# Mutations in a minibinder against a Myb/SANT-like protein

The target was a Myb/SANT-like domain-containing protein from Panicoideae, or possibly one domain of it.

Target sequence: MVGKGSPKLRMIASGSPKLRRFLPTTSATNKKSSPKCSGVKKSEGSPKVKTRADWNPNLEKSHVDILHEYKDSGYRSDNGWNSEGWNRMVKEFHIRNKYVSYTKAQIQDKEGQLKRDYKMLKEARRQSGSSWNEKRNMVEGPPAMWNNLIVSFPKIKKFRNNKASFPLYDALGEL

Starting binder sequence: QEELEELSPEELQRLFQRMFREYFRQQVGEEAFEAFYNAYYNPDGDFDDYEAYEAAYEAYLRSWQEFERLFDEYLERRRQ

The two are predicted to dock like this:
């Protein structure tokens, strides 16, 4: 057991006034939280319209780990995993991540997103003048390279100019 | 206490994830929290401090694991 001198478990949800405000409320009638914050931090990439699966680094890694356990299974073909394979992987995902309740479609959609991101970065790595930064898990390349790629792959701009890493690149490539 | 025991899986998920976001914010501070979420969920944002992003990413992984264990213990005690 890794002993962490962290906050007492009993106090996280109910003891601290700051934690109290994290609890869900039915006063969500204000669709926008703060006018000033929403104006400054407007984001198209917000992951939810309040109903979509909230993915994070731990859940993405867990998902890819499970895909690896099924990569050489009888459930996989050239078109990916069949329905029985997905049913098994979804069940395993919820066993490992007991505080999430995602549908099969949501979990499948995430695999598709990761696969598309991997393919875009693989194409970027193929470009002349590109390099892979192993420490930062990102593709590096001159601005002209990125500008040309964005014409063909508009969504690749999230990785341009060394802005975002993709730590799961190797894991996804080895599927 | 009884409310936590009666939550549906979906309600429990929403509670866990909302509380985790604020736990993580407290662990890394407001600037790192915002930088992480802008880079992770909106990579077209203005964030370009990669070292801060890397640190926040590692802290996120550790914080998720730590919080999950704390939340497990909390629920387990409430059920007994």
């Amino acid at each position: 057991m890794v002993g962490k001198g962290s906050p007492k478990l009993r106090m996280i949800a109910s003891g601290s006034p700051k934690l109290r405000r994290f609890l869900p409320t039915t006063s969500a009638t204000n669709k926008k939280s703060s006018p000033k914050c929403s104006g400054v931090k407007k984001s198209e990439g917000s992951p939810k319209v309040k109903t979509r699966a909230d993915w994070n680094p731990n859940l993405e890694k867990s998902h890819v780990d499970i895909l690896h356990e099924y990569k050489d299974s009888g459930y996989r073909s050239d078109n990916g995993w069949n329905s029985e394979g997905w049913n098994r992987m979804v069940k395993e995902f919820h066993i490992r991540n007991k505080y999430v309740s995602y549908t099969k479609a949501q979990i499948q959609d995430k695999e598709g997103q990761l696969k598309r991101d991997y393919k875009m970065l693989k194409e970027a790595r193929r470009q002349s003048g590109s390099s892979w930064n192993e420490k930062r898990n990102m593709v590096e390349g001159p601005p002209a390279m990125w500008n040309n790629l964005i014409v063909s792959f508009p969504k690749i701009k999230k990785f341009r100019n060394n802005k975002a890493s993709f730590p799961l690149y190797d894991a996804l490539g080895e599927l | 206490q009884e409310e936590l025991e009666e939550l549906s899986p979906e309600e429990l998920q929403r509670l866990f994830q909302r509380m985790f976001r604020e736990y993580f914010r407290q662990q890394v501070g407001e600037e790192a929290f915002e930088a992480f979420y802008n880079a992770y969920y909106n990579p077209d944002g203005d964030f370009d401090d990669y070292e801060a992003y890397e640190a926040a990413y590692e802290a996120y992984l550790r914080s998720w694991q730590e919080f999950e264990r704390l939340f497990d213990e909390y629920l387990e005690r409430r059920r007994q």

All structures and outcomes described here were computed, and none was measured.

1. The binder received aspartate in place of Pro43, a loop residue resting on target Lys158, and leucine in place of Ala56, which had no lasting contact from helix 3. Carrying both mutations, it was predicted to bind like the starting sequence, which remained the working design. Asp43 found no partner and Leu56 only grazed target Leu19, while helix 1 gave up contacts around target Phe22 at no evident net cost.

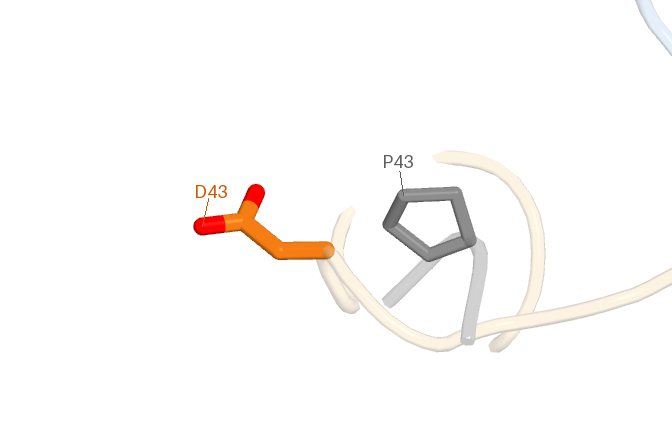
Aspartate (orange) in place of Pro43 (gray), with the old binder laid onto the new pose and no target residue (blue in the close-ups) near enough to draw. Dashes in these pictures mark polar contacts in a single prediction; the discussion ignores those that don't recur across predictions.

2. Methionine in place of Phe16 and tyrosine in place of Phe36 altered rings in helices 1 and 2 that lay against target Tyr99 and Pro57, respectively. The pair was predicted to be strongly unfavorable and was dropped. No reliable complex emerged, so neither mutation could be singled out.

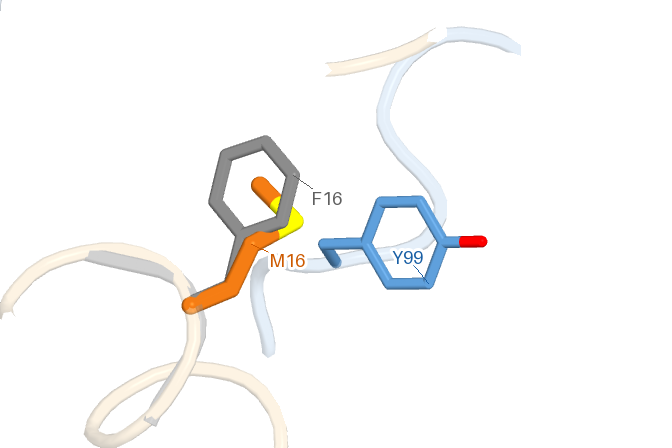
Methionine in place of Phe16 beside target Tyr99, with the variant laid onto the earlier pose.

3. This variant had proline in place of Phe47, a loop residue brushing target Lys163, and tyrosine in place of Trp64, which covered target Asn56, Asn58 and Leu59 from helix 3. It showed a gain in predicted affinity and became the working design. Pro47 settled against target Lys163, Tyr64 touched only target Asn58, and binder Tyr50 gained a hydrogen bond to the backbone of target Asn161. The smaller ring at 64 may have allowed better seating.

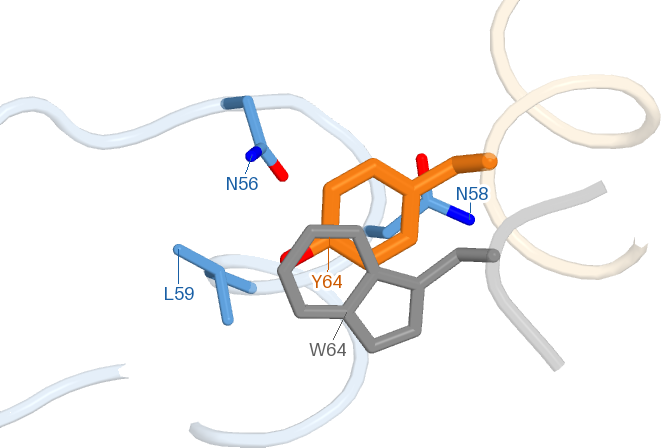
Tyrosine in place of Trp64, with target Asn56, Asn58 and Leu59.

4. Aspartate in place of Leu4, outside the interface, accompanied tryptophan in place of Tyr64, which touched target Asn58. With these mutations, predicted binding weakened, and neither was kept. Asp4 stayed free. Trp64 regained its broader footprint, but binder Pro47 left target Lys163, suggesting that the larger ring cost contacts elsewhere.

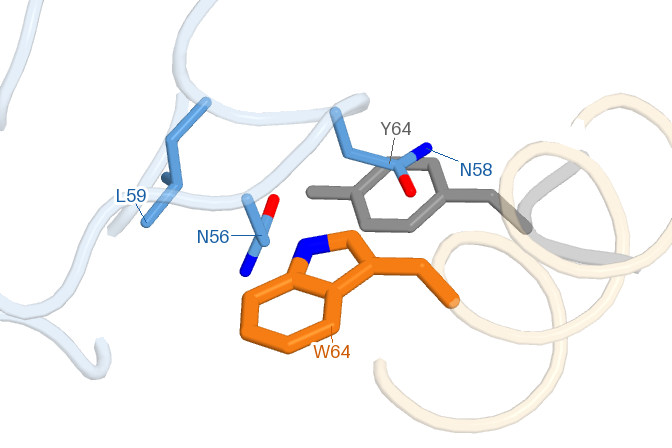
Tryptophan in place of Tyr64, with target Asn56, Asn58 and Leu59.

5. Aspartate in place of Pro43, whose backbone now bonded to target Lys163, was again paired with leucine in place of the unengaged Ala56. Carrying them, the binder was predicted to bind better than the working design, and replaced it. Asp43 only skimmed target Lys157, Lys158 and Lys163, and Leu56 made no lasting contact. These contacts did not explain the gain, but the same pair had been neutral before, so its effect depended on the surrounding sequence.

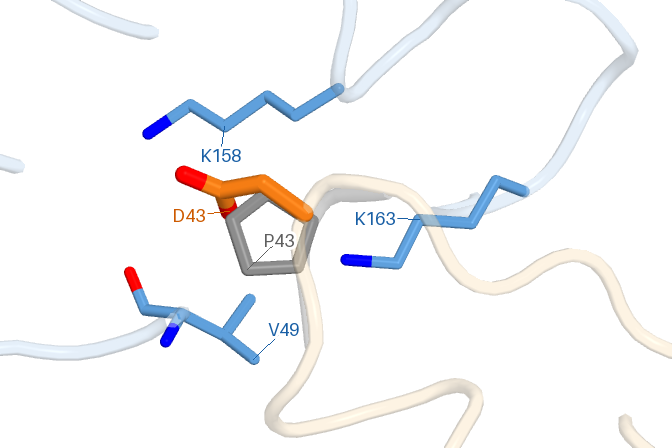
Aspartate in place of Pro43 near target Val49, Lys158 and Lys163, with the old binder laid onto the new pose.

6. Next came valine in place of Tyr40 and glutamine in place of Arg77. Tyr40, in helix 2, lay on target Asn56 and Pro57 and hydrogen-bonded to target Glu60, whereas Arg77 only grazed target Ser16. The combination was computed to be highly unfavorable and was discarded. It gave no dependable pose, plausibly because valine offers neither tyrosine's flat face nor its hydroxyl.

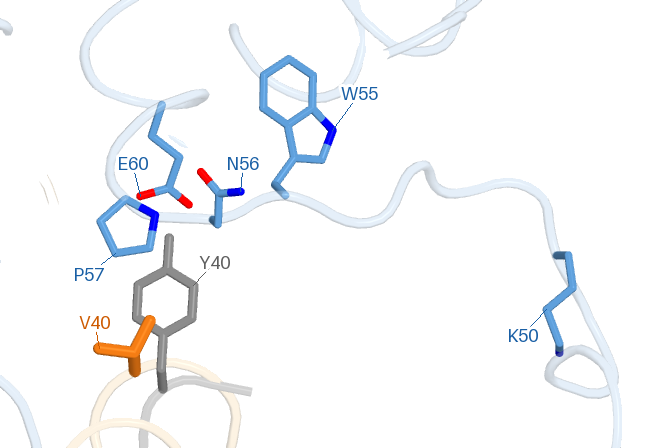
Valine in place of Tyr40, with target Lys50, Trp55, Asn56, Pro57 and Glu60.

7. Glutamine in place of Tyr41 came with valine in place of Leu70. Tyr41 had touched target Ala53 and bonded to the backbone of target Trp55, and Leu70 had met target Lys18. The variant suffered a large loss in predicted affinity and was dropped. In a different pose, Gln41 kept the hydrogen bond but both positions lost their packing, so the bond alone was apparently insufficient.

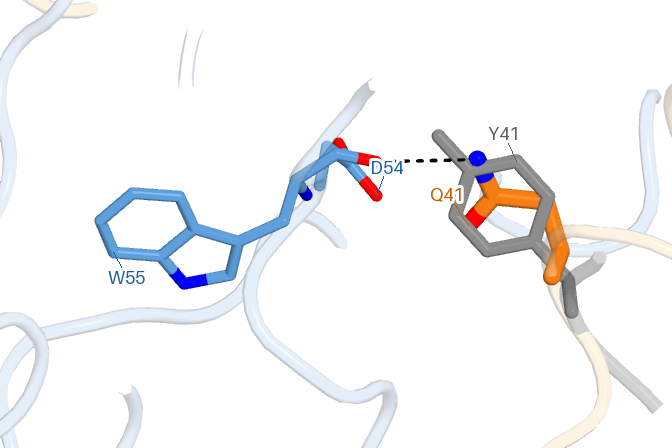
Glutamine in place of Tyr41 near target Asp54 and Trp55, with the old binder laid onto the new pose.

8. Proline in place of Asp43 and phenylalanine in place of Pro47 restored the original loop at positions bordering target Lys163. Predicted binding held steady, and the working design stood. Neither restored residue engaged the target. This hinted that the earlier gains owed more to binder Tyr64 and Leu56 than to the loop mutations.

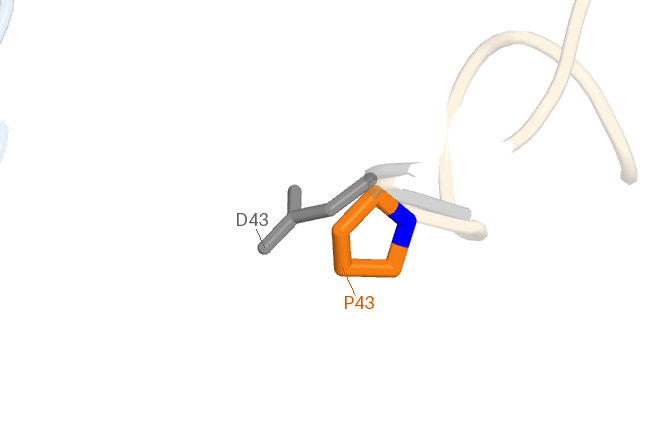
Proline in place of Asp43, with the old binder laid onto the new pose and no target residue near enough to draw.

9. Glutamate in place of Asp46, a loop residue against target Asn161, was joined by tryptophan in place of Tyr64, which rested on target Asn58. Carrying these, the binder was expected to bind worse than the working design and was set aside. Glu46 met target Lys163, and Trp64 again spread over target Asn56, Asn58 and Leu59. Tryptophan was the likelier cause, having now accompanied a loss with two different partners.

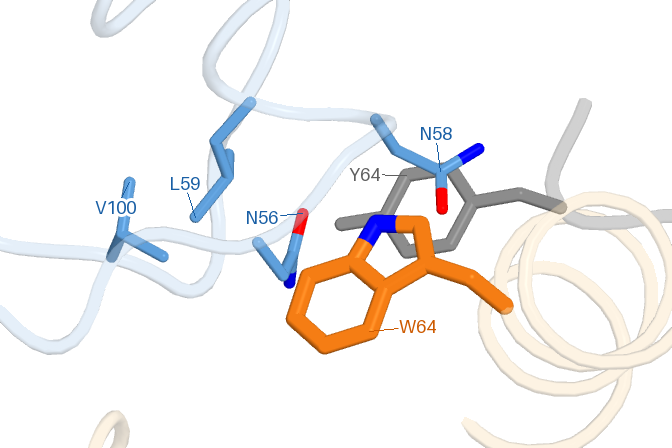
Tryptophan in place of Tyr64, with target Asn56, Asn58, Leu59 and Val100.

10. The binder took glutamate in place of Leu15, which touched target Leu9, and glutamine in place of Tyr60, which covered target Asn56 and Pro57 from helix 3. The prediction was strongly unfavorable, and both were dropped. Glu15 lost contact, Gln60 retained only target Pro57, and binder Tyr40 slipped off target Asn56. Either exchange of nonpolar surface for a polar chain could have been responsible.

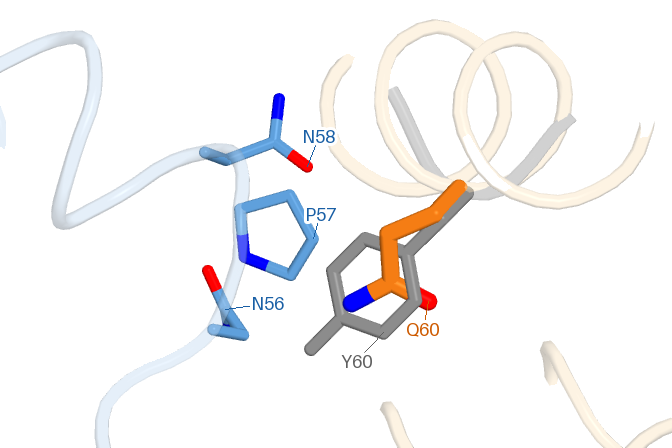
Glutamine in place of Tyr60 near target Asn56, Pro57 and Asn58, with the old binder laid onto the new pose.

11. Helix 3 received phenylalanine in place of Leu61, which sat on target Pro57 and Asn58, and histidine in place of Phe67, which sat on target Leu19. The variant showed a large loss in modelled affinity and was rejected. Phe61 kept the old contacts and added target Lys61, but His67 disengaged and the binder docked differently. Extra bulk at 61 or lost hydrophobic contact at 67 may have displaced it.

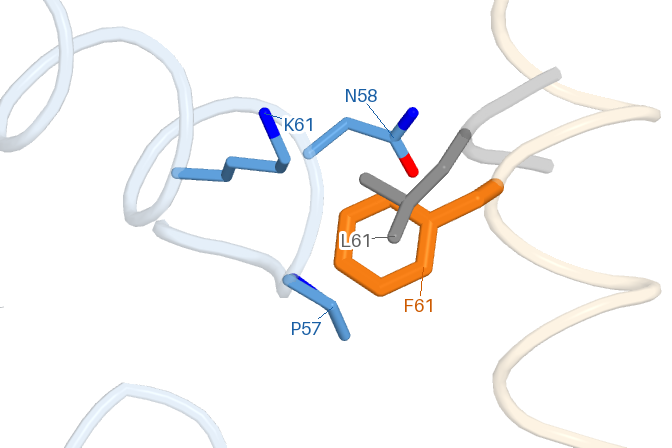
Phenylalanine in place of Leu61, with target Pro57, Asn58 and Lys61.

12. Aspartate in place of Arg21, which just reached target Cys37 from helix 1, was combined with glutamine in place of Glu30, uninvolved in helix 2. With these, computed binding stayed level, and neither was adopted. Both new side chains remained clear of the target, which probably explained the tolerance of altered charge.

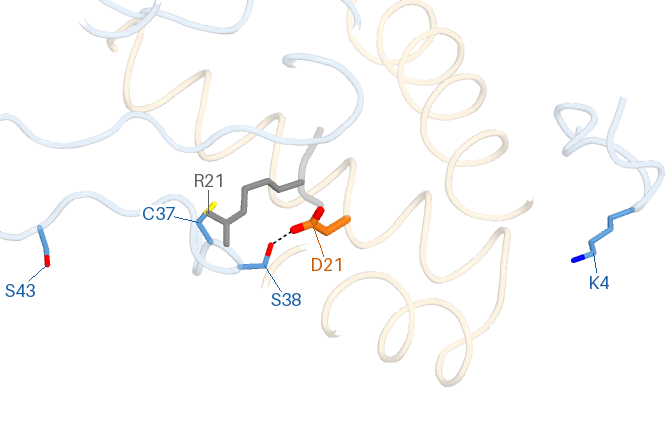
Aspartate in place of Arg21, with target Lys4, Cys37, Ser38 and Ser43.

13. Arginine in place of Gly45, lightly touching target Lys163, came with leucine in place of Tyr60, lying on target Asn56 and Pro57. Carrying both, the binder was predicted to bind far worse than the working design and was discarded. Arg45 found no partner, and Leu60, like glutamine earlier, held target Pro57 but lost Asn56. Position 60 seemed to need a ring's reach, although a positive charge near the target's lysines may also have hurt.

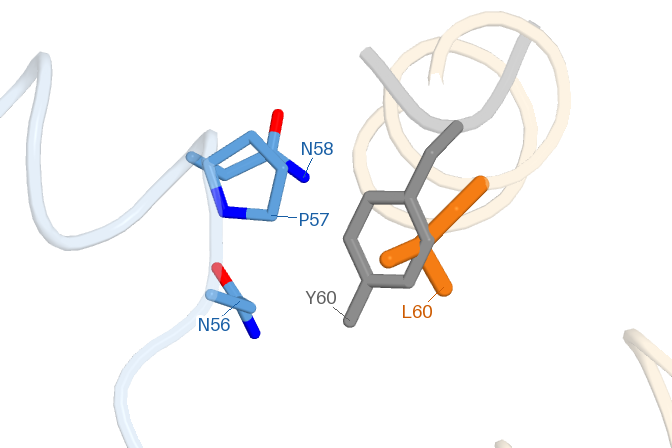
Leucine in place of Tyr60, with target Asn56, Pro57 and Asn58.

14. Helix 1 received leucine in place of Tyr23, which leaned on target Phe22, and threonine in place of Arg25, which had no regular partner. The pair was modelled as very unfavorable and was not kept. Leu23 touched target Phe22 and Leu23, Thr25 stayed free, and binder Tyr50 traded packing on target Asn161 for Met138. The contacts offered no clear reason for so large a loss.

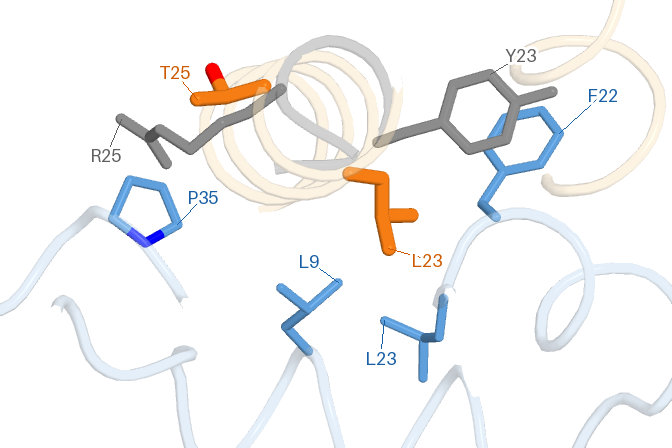
Leucine in place of Tyr23 and threonine in place of Arg25 near target Leu9, Phe22, Leu23 and Pro35, with the old binder laid onto the new pose.

15. Valine in place of Leu7, a loop residue against target Lys8, accompanied glutamate in place of Asp43, at the edge of target Lys157, Lys158 and Lys163. The variant showed essentially no change in predicted affinity and was not adopted. Val7 lost contact, while Glu43 bonded to target Lys163 through its backbone. Side-chain identity at 43 appeared to matter little.

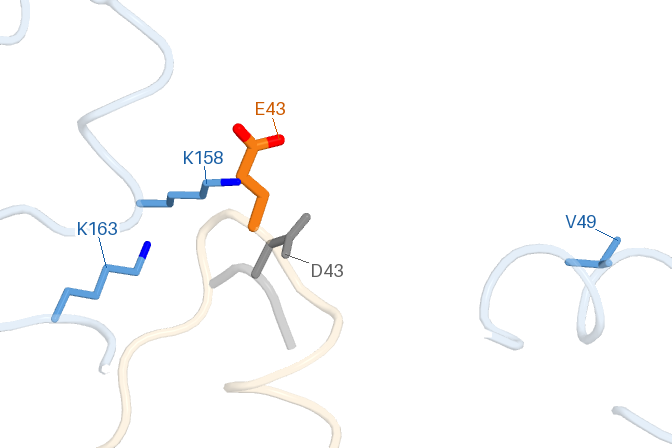
Glutamate in place of Asp43, with target Val49, Lys158 and Lys163.

16. Lysine in place of the unengaged Glu3 was paired with glutamate in place of Tyr74, which lay across target Ile12, Gly15, Ser16 and Leu19 late in helix 3. With both, predicted binding held steady, and the working design was unchanged. Neither new residue kept hold of the target, so the broad footprint of Tyr74 probably contributed little.

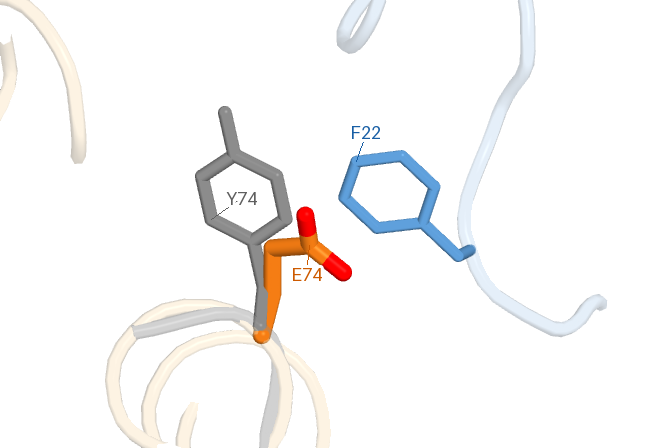
Glutamate in place of Tyr74, with target Phe22 and the old binder laid onto the new pose.

17. Helix 3 received aspartate in place of Glu54, which rested against target Arg136, and glutamate in place of Arg77, which grazed target Ser16. Carrying these, the binder was predicted to bind better and became the working design. Asp54 formed a salt bridge with target Arg136, while Glu77 only brushed target Gly15 and Ser16. Binder Gly45 gained a backbone hydrogen bond to target Lys163. The shorter acid may have placed its charge better, though neither mutation was tested alone.

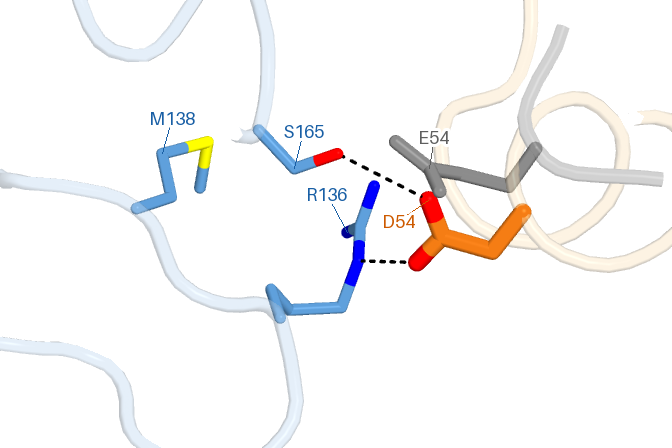
Aspartate in place of Glu54, with target Arg136, Met138 and Ser165.

18. Glutamate in place of Asp46, now against target Lys163, came with methionine in place of Leu61, on target Pro57 and Asn58. The pair had no appreciable predicted effect and was not kept. Glu46 made only glancing contacts, and Met61 preserved leucine's while adding target Lys61. Reaching that lysine therefore seemed harmless in itself, and a flexible chain may fit here more readily than phenylalanine.

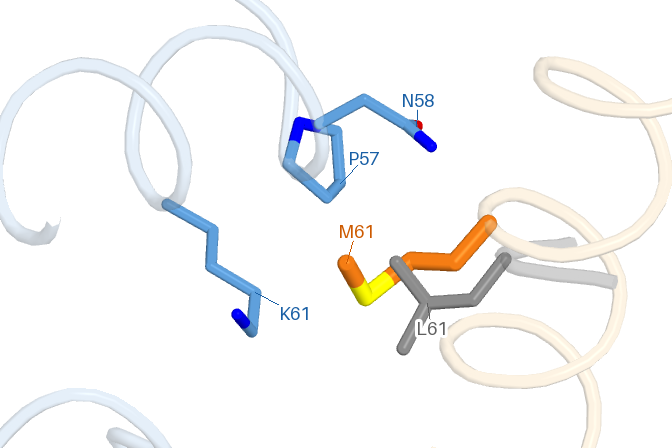
Methionine in place of Leu61, with target Pro57, Asn58 and Lys61.

The best design was variant 17, predicted to bind far better than the start. It had accumulated Asp43, Pro47, Asp54, Leu56, Tyr64 and Glu77.

Final binder sequence: QEELEELSPEELQRLFQRMFREYFRQQVGEEAFEAFYNAYYNDDGDPDDYEAYDALYEAYLRSYQEFERLFDEYLEERRQ

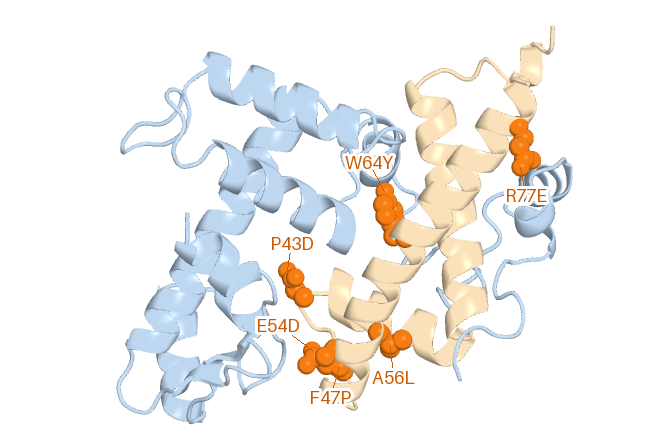
The final complex, with the target pale blue, the binder pale orange and the side chains that differ from the start as orange spheres.

The predictions favored a binder that surrounded target residues 55 to 60 with rings and nonpolar surface: tyrosines at binder positions 40, 41 and 60, leucine or methionine at 61, and tyrosine rather than tryptophan at 64. On one flank, binder Leu12, Phe16, Phe71 and Leu75 enclosed target Tyr99, and binder Asp72 paired with target Lys98. The other was polar, with binder Asp44 and Asp54 forming salt bridges to target Lys157 and Arg136, and the loop backbone bonding to target Lys163.

Because mutations came in pairs, these preferences remained inferences. The predictions argued against small or nonaromatic replacements for binder Tyr40, Tyr41 and Tyr60, and for caution at Phe16, Tyr23, Gly45 and Phe67. They tolerated change at binder positions 21, 30, 43 and 74, and did not reward a side chain merely for touching more of the target.